# Reshaping an antibody interface against a CopG family regulator

Our target was a CopG family transcriptional regulator from the TACK group of archaea, possibly a single domain of it: MQDSVTVSTKIPKQLKEKIKHLKIKPSKILRKALEDEVKRREIEELKQEINKLKPTFDKVSMDDIVKSIREDRGIH

We began with this antibody Fv: VH: EVQLVESGGGLVQPGGSLKLSCAASGFIFYLYNIHWVRQASGKGLEWVGRIFSEDGGYATAYAASMRGRLTISRDDSKNTAFLQMNSLKSDDTAMYYCVISRFYRITQWGQGTLVTVSS VL: DIVMTQSPLSLSVTPGEPASISCRSSQSLPLSAGLAFLEWYLQKPGQSPQPLIYLNLLRNSGVPDRFSGSGSGTDFTLKIIRVEAEDAGTYYCMQAKQVPPTFGQGTRLEIK

A model of the two together, with the target as the first chain:
């Protein structure tokens, strides 16, 4: 069984008309936006786990740590 | 509940081929990177390769010990990853694990499937 | 390839006592401020490995706080404050700095 669900929202009629005129594919855009928000929230969770080690880090280095973790090393 | 179930192992003669499958459930499979790791009896763990998610362009990497003999693929619509092994040798005998990673760590290992390469 | 060397290869511990497992890498695995590209796994008898520690210091979900990682550079340690019977098995470190990721040879922990 495929585990998928529909997520929907109401938009103004004028926005829908512009979406049609501009030939925008809303399903692809919405999926990507939700995926990006999930990733952003998961990074926030990682920051909270790292903050539990706060005595070993200063605040200035948190952004540098996250950036270094995000670098592609080809492993994960 | 996250599950990774490997299948397709068994007995094969040297020079033969096998295709292993990893069936996944309980998580958003297409967001995860997929690795294969093996463990020969009485020996440690050896990474054999991985395939990135779509976000990583499905890029693959392989261990040198398996040079030219492996292909890793995935079908995100079926929540399944695959390991095609060719030109199998007796020292490829091992338990093969499907392993997933996201956010800079391995998060789950499968149950393993046994591959035995013997005359 | 980065060679990972564990010591001891076998350890026998009385329940309630501490255990310490060392892992040394042939190259530095630094990230920042004690974090490192190092992971720890436990393989209980008859089971597949399970994640314990990632980035040297962070416990995976569900891992008891009696487990902790420490060290930096090339020298890393997994500590168990008070060993319990369920901790028996083989512990592996793994470097995640570069392809191919590589594992230590394993440390078997037995409970007396």
């Amino acid at each position: 069984m495929q585990d998928s669900v529909t997520v929907s929202t109401k938009i103004p009629k004028q926005l829908k008309e512009k979406i049609k005129h501009l030939k925008i594919k809303p399903s692809k855009i919405l999926r990507k936006a939700l995926e990006d928000e999930v990733k952003r929230r998961e990074i926030e969770e990682l920051k909270q786990e790292i903050n539990k080690l706060k005595p070993t880090f200063d605040k200035v280095s948190m952004d540098d740590i996250v950036k270094s973790i995000r670098e592609d090393r080809g492993i994960h | 509940e996250v599950q990774l179930v490997e299948s397709g192992g068994g007995l094969v003669q040297p020079g033969g081929s096998l295709k292993l499958s990893c069936a996944a459930s309980g998580f958003i499979f297409y967001l995860y990177n997929i690795h294969w790791v093996r463990q020969a009896s009485g020996k440690g763990l050896e990474w054999v390769g991985r395939i990135f998610s779509e976000d990583g362009g499905y890029a693959t990497a392989y261990a040198a010990s398996m040079r030219g003999r492996l292909t890793i693929s995935r079908d995100d619509s079926k929540n399944t990853a695959f390991l095609q092994m060719n030109s199998l040798k007796s020292d490829d005998t091992a338990m093969y694990y499907c392993v997933i990673s996201r956010f800079y760590r391995i998060t789950q290992w499968g149950q393993g499937t046994l591959v035995t390469v013997s005359s | 390839d980065i060679v990972m060397t564990q010591s001891p290869l076998s350890l026998s511990v009385t329940p309630g006592e501490p255990a310490s497992i060392s892992c040394r890498s042939s190259q530095s695995l630094p990230l920042s401020a004690g974090l490192a590209f190092l992971e720890w796994y436990l393989q209980k008898p008859g089971q597949s490995p399970q994640p314990l520690i990632y980035l040297n210091l962070l416990r995976n979900s569900g891992v008891p706080d009696r487990f902790s990682g420490s060290g930096s550079g090339t020298d890393f340690t997994l500590k168990i404050i008070r060993v319990e019977a369920e901790d028996a098995g083989t512990y592996y470190c793994m470097q995640a700095k570069q392809v191919p990721p590589t594992f230590g040879q394993g440390t078997r922990l037995e409970i007396k």

The site had three parts: a charged helical stretch from Arg31 to Glu42, a largely hydrophobic helical surface from Leu46 to Ile69, and a tail from Asp72 to His76. Here H: and L: mark the antibody's heavy and light chains, target residues have no prefix, and numbering is sequential along each chain. Every structure and every verdict on binding came from computation, not experiment.

## Round 1

We paired L:L31S with L:A96F. In CDR-L1, L:Leu31 had rested against Ser68 and Ile69, while L:Ala96 in CDR-L3 grazed Arg73, Ile75 and His76. The variant was predicted to bind worse, so we kept the starting design as the parent sequence. It could not be placed reliably on the target, leaving no contacts to explain the result.

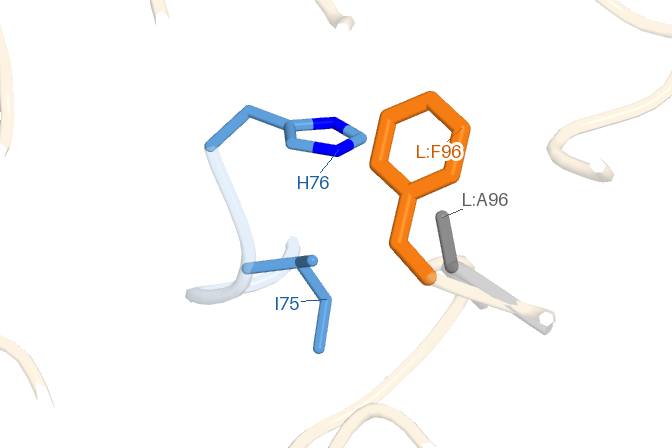
L:A96F, laid onto the earlier pose near Ile75 and His76, with the old side chain gray, the new one orange and target residues blue. The close-ups each come from a single predicted structure, whose polar contacts are dashed; a bond that most other predictions lack is treated as absent in the text.

## Round 2

L:P101R replaced a CDR-L3 proline that lay against Ile75. Predicted affinity hardly moved, and the parent sequence stayed. The arginine formed a salt bridge with Asp72, but the pose shifted and hydrogen bonds from H:Arg50 and L:Glu39 to the tail disappeared, perhaps cancelling the gain.

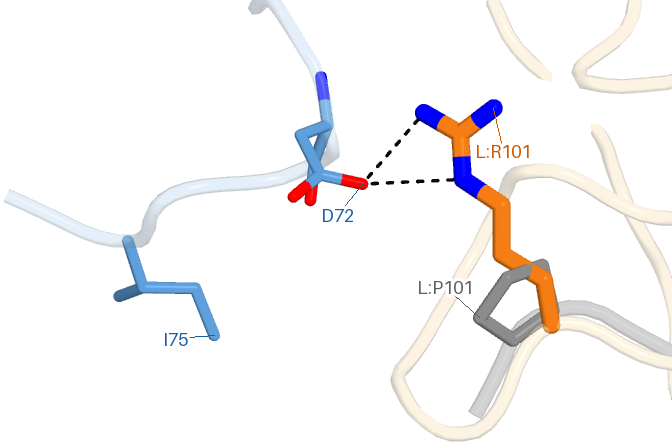
L:P101R, with Asp72 and Ile75.

## Round 3

In CDR-H2 we tried H:F52R, where the phenylalanine had covered Gly74. This design was predicted to bind better and became the parent sequence. H:Arg52 made a salt bridge with Asp72 and hydrogen bonds to the backbone of Gly74 and His76. A polar side chain probably suited this acidic, exposed stretch better than a nonpolar ring.

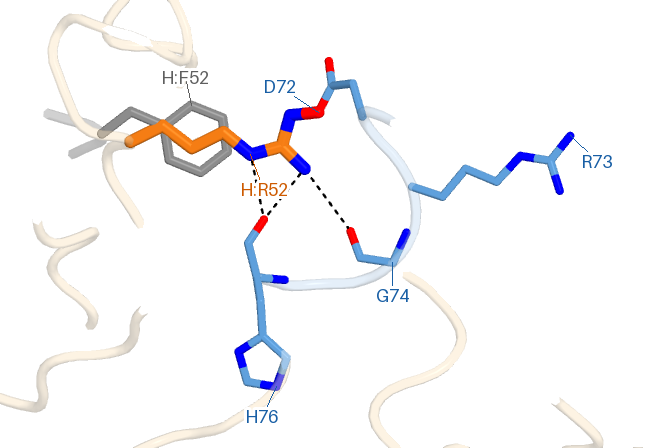
H:F52R, with Asp72, Arg73, Gly74 and His76.

## Round 4

H:R52K then exchanged that arginine, with its links to Asp72 and the tail backbone, for lysine. The predicted effect was neutral, and arginine remained. Lysine kept only the salt bridge, suggesting that those backbone hydrogen bonds were dispensable.

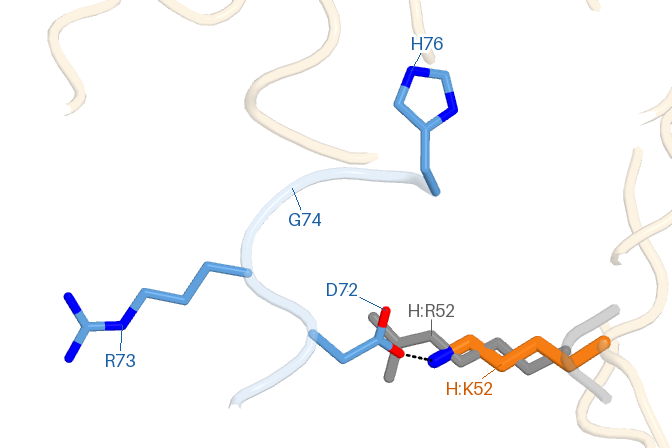
H:R52K, with Asp72, Arg73, Gly74 and His76.

## Round 5

L:V99L lengthened a CDR-L3 side chain that touched Ile75. The variant was level with the parent sequence by the score, and we set it aside. Leucine met the same residue, so the extra carbon apparently added little.

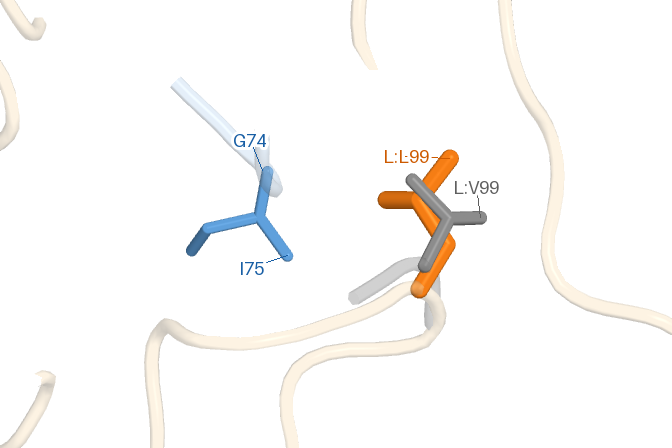
L:V99L, beside Gly74 and Ile75.

## Round 6

Next came H:L31F in CDR-H1, where leucine only brushed Glu35. Predicted affinity increased, and we carried the substitution forward. The ring lay against both Glu35 and Val38, probably covering helix surface that leucine had left exposed.

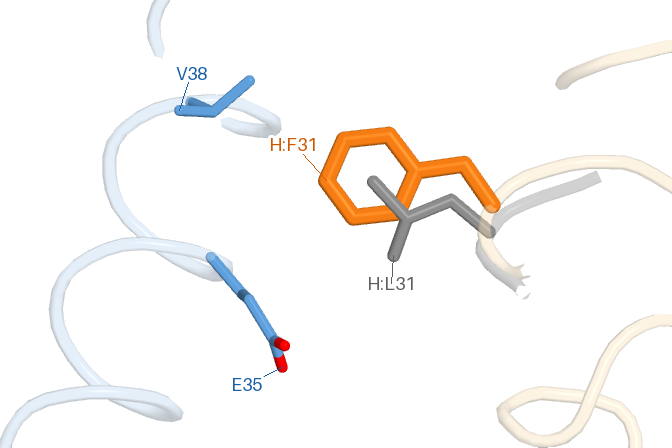
H:L31F, beside Glu35 and Val38.

## Round 7

On the light chain, L:L31I changed a leucine that by now leaned on Ile65. The variant was predicted to bind more tightly and became the parent sequence. Isoleucine contacted Ile69 instead, L:Phe37 gained contact with Ile69 and Arg73, and H:Arg50 bonded to the Gly74 backbone. Branching closer to the backbone may have improved the local fit while preserving hydrophobicity.

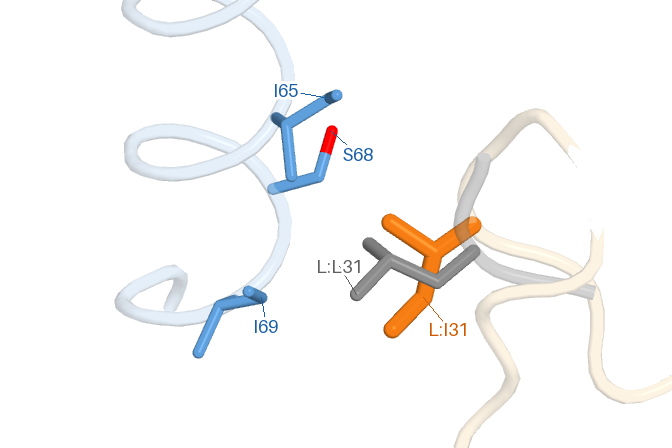
L:L31I, with Ile65, Ser68 and Ile69.

## Round 8

We combined H:D55E with L:L55S. H:Asp55 had formed salt bridges with Lys32 and Lys39, and L:Leu55 had touched Ile69. The predicted effect was negative, so neither was kept.

Glutamate held only Lys39, serine found no stable partner, and several heavy-chain contacts with the tail vanished. Losing either the salt bridge or the hydrophobic contact could have mattered, but the pair did not separate them.

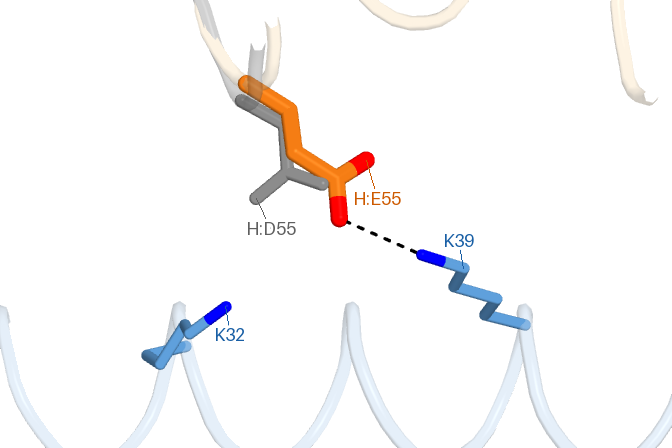
H:D55E, with Lys32 and Lys39.

## Round 9

H:R105K altered a CDR-H3 arginine that scarcely reached His76. Predicted binding was essentially unchanged, and the parent sequence stood. Lysine was just as peripheral, which likely explained the indifference.

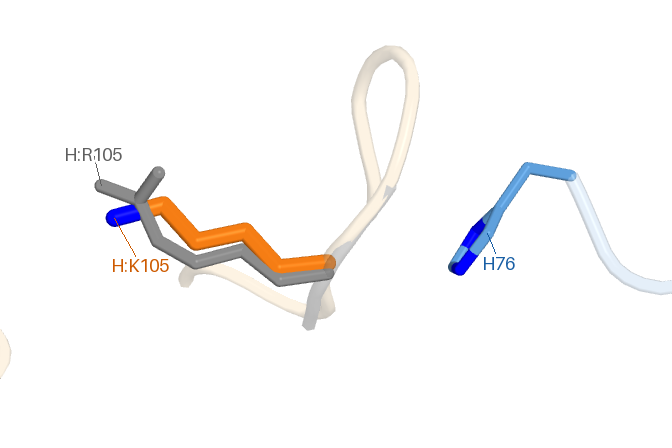
H:R105K, near His76.

## Round 10

H:F103Y came together with L:L57I. H:Phe103 had lain along Lys39 and Glu42, and L:Leu57 against Leu53. The pair was inferior by the score, and we dropped it.

Both new residues kept those partners, and tyrosine even added a hydrogen bond to Glu42, while L:Ile31 moved from Ile69 to Ile65. These contacts offered no clear explanation, and an added hydrogen bond was evidently no guarantee of improvement.

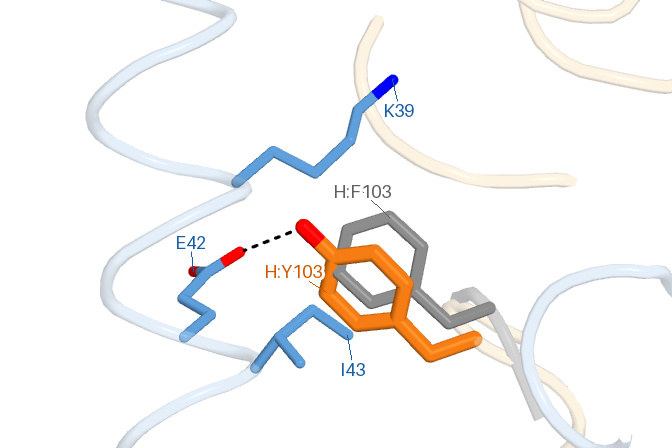
H:F103Y, with Lys39, Glu42 and Ile43.

## Round 11

H:F103L came together with L:F37W. The heavy-chain phenylalanine had contacted Lys39 and Glu42, and the light-chain one Ile69 and Arg73. The pair was superior by the score, and both entered the parent sequence.

Each kept its partners, while L:Trp37 also reached His76 and hydrogen-bonded to Ser68. Elsewhere, H:Asn33 gained bonds to the tail backbone as H:Arg50 and H:Arg52 gave some up. Tryptophan's larger ring and its NH donor offered a plausible reason, although neither substitution was tested alone.

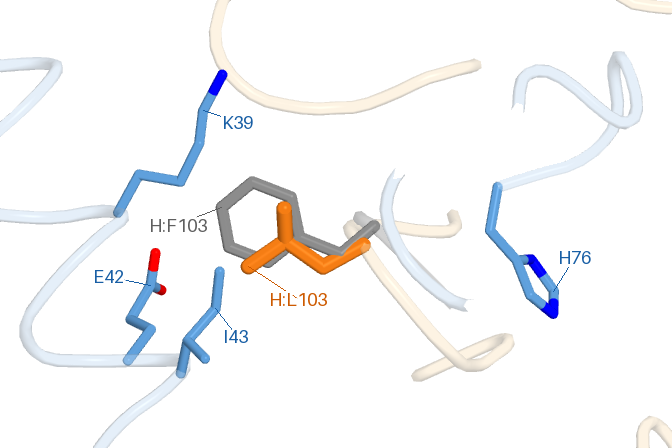
H:F103L, with Lys39, Glu42, Ile43 and His76.

## Round 12

H:I106V trimmed a CDR-H3 residue in only glancing contact with His76. Predicted affinity held steady, and we retained isoleucine. Valine also sat at the margin, and the gains and losses in light-chain contacts seemed to balance.

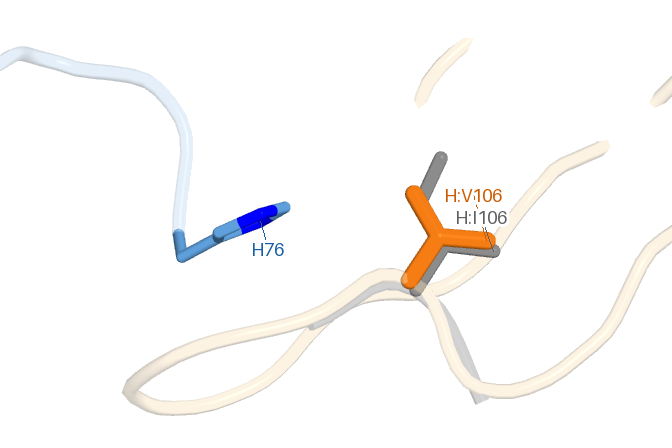
H:I106V, near His76.

## Round 13

We introduced H:H35E and H:S101F together. Both original residues had hydrogen-bonded to the Ile75 backbone, with H:His35 also resting on Ile75 and H:Ser101 on His76. The variant was predicted to bind more weakly and was discarded.

Both replacements contacted His76, with H:Glu35 forming a hydrogen bond, but they and H:Asn33 lost their bonds to Ile75. Added charge or bulk may have unseated the tail, despite new backbone bonds from H:Arg50 and H:Arg52.

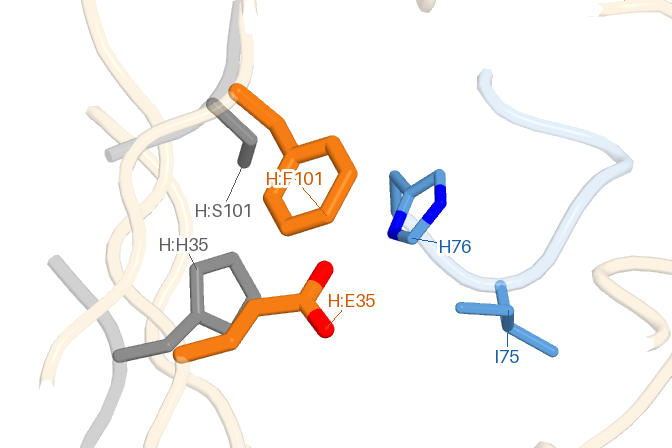
H:S101F and H:H35E, with Ile75 and His76.

## Round 14

L:P101I revisited the proline beside Ile75. The result was comparable by the score, so proline stayed. Isoleucine touched Ile75 too, while the heavy chain traded hydrogen bonds to the tail for other packing contacts, apparently an even exchange.

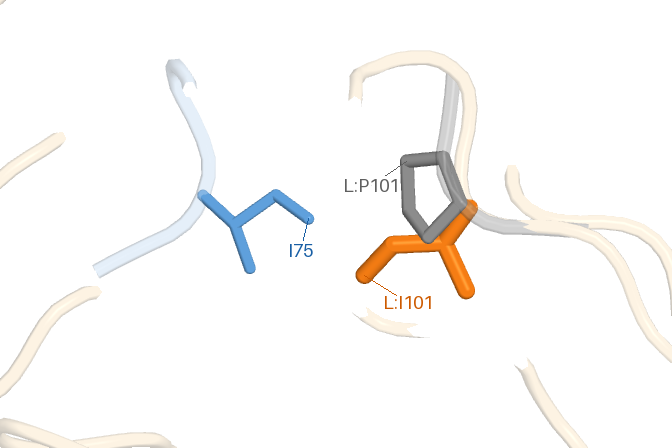
L:P101I, beside Ile75.

## Round 15

H:N33D changed a CDR-H1 asparagine that bonded to the backbone of Ile75 and His76. Predicted affinity decreased, and we kept asparagine.

Aspartate hardly reached Ile75, and H:Ser101 also lost its hold on the tail. Although similar in shape to asparagine, aspartate lacks the amide donor and carries a negative charge, probably a poor match for backbone carbonyls near the chain's end.

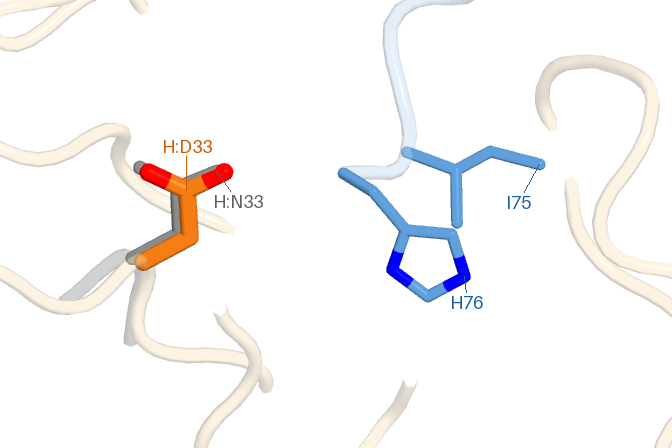
H:N33D, with Ile75 and His76.

## Round 16

H:R52H replaced the arginine paired with Asp72. The variant was predicted to bind about equally well, and the parent sequence was retained. Histidine settled against Gly74 without the salt bridge. So that bridge seemed unnecessary, at least in this background, and polarity may have been what distinguished arginine, lysine and histidine from phenylalanine.

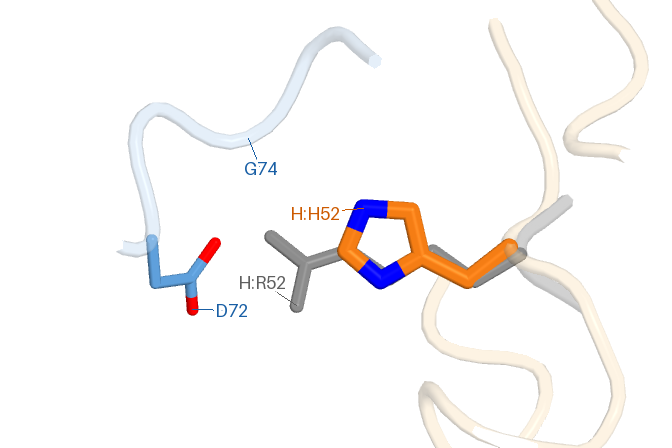
H:R52H, with Asp72 and Gly74.

## Round 17

H:S101A removed the hydroxyl from a serine that bonded to the Ile75 backbone and touched His76. The predicted effect was negligible, and serine stayed. Alanine kept the His76 contact, while new backbone hydrogen bonds from H:Leu103 to Arg73 and from H:Arg105 to His76 may have made up for the lost one.

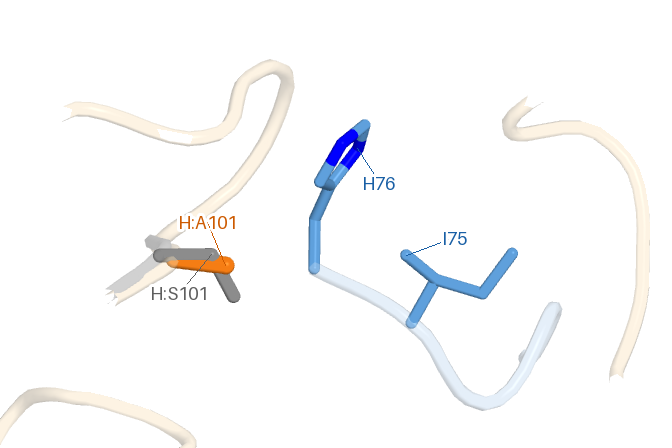
H:S101A, with Ile75 and His76.

## The resulting design

The best design overall emerged from round 11: VH: EVQLVESGGGLVQPGGSLKLSCAASGFIFYFYNIHWVRQASGKGLEWVGRIRSEDGGYATAYAASMRGRLTISRDDSKNTAFLQMNSLKSDDTAMYYCVISRLYRITQWGQGTLVTVSS VL: DIVMTQSPLSLSVTPGEPASISCRSSQSLPISAGLAWLEWYLQKPGQSPQPLIYLNLLRNSGVPDRFSGSGSGTDFTLKIIRVEAEDAGTYYCMQAKQVPPTFGQGTRLEIK

It carried H:L31F, H:F52R, H:F103L, L:L31I and L:F37W, and was predicted to bind far better than the starting antibody, though confidence in its modelled interface was only moderate.

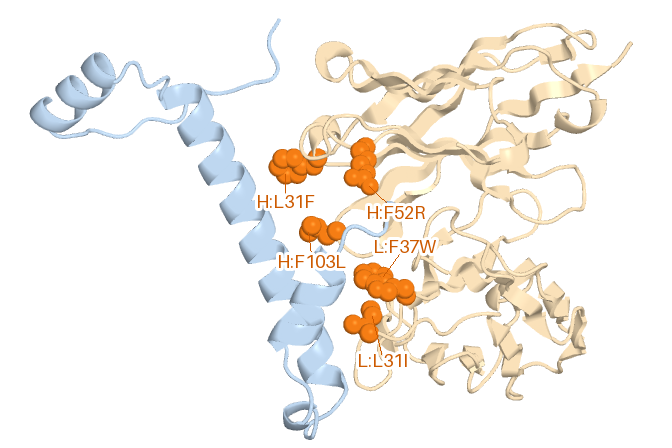
The whole final complex, with the target pale blue, the binder pale orange and side chains that differ from the start as orange spheres.

So what did this target want? Along the charged helix, the predictions favored complementary charges, with H:Glu54 facing Arg31, H:Asp55 facing Lys32 and Lys39, and H:Arg102 facing Glu42. Nonpolar cover accompanied them, from the aromatic H:Phe31 over Glu35 and Val38 and from H:Leu103 along Lys39 and Glu42.

On the hydrophobic surface, they favored nonpolar light-chain residues: the branched L:Ile31, modelled against Ile65 in the final design, along with L:Leu35, L:Leu55 and L:Leu58. The large ring of L:Trp37 spanned from this surface to the tail.

At the tail, they favored hydrogen-bonding partners for the backbone, most clearly the neutral amide of H:Asn33, with H:His35 and H:Arg50 alongside. H:Arg52 could give way to lysine or histidine, and H:Ser101 to the similarly small alanine.

The clearest thing to avoid was aspartate in place of H:Asn33. The predictions also disfavored four pairs whose members were never tested separately: H:H35E with H:S101F, L:L31S with L:A96F, H:D55E with L:L55S, and H:F103Y with L:L57I. Taken tentatively, these argued against crowding the tail's small neighbours with phenylalanine or trading contacting leucines for serine.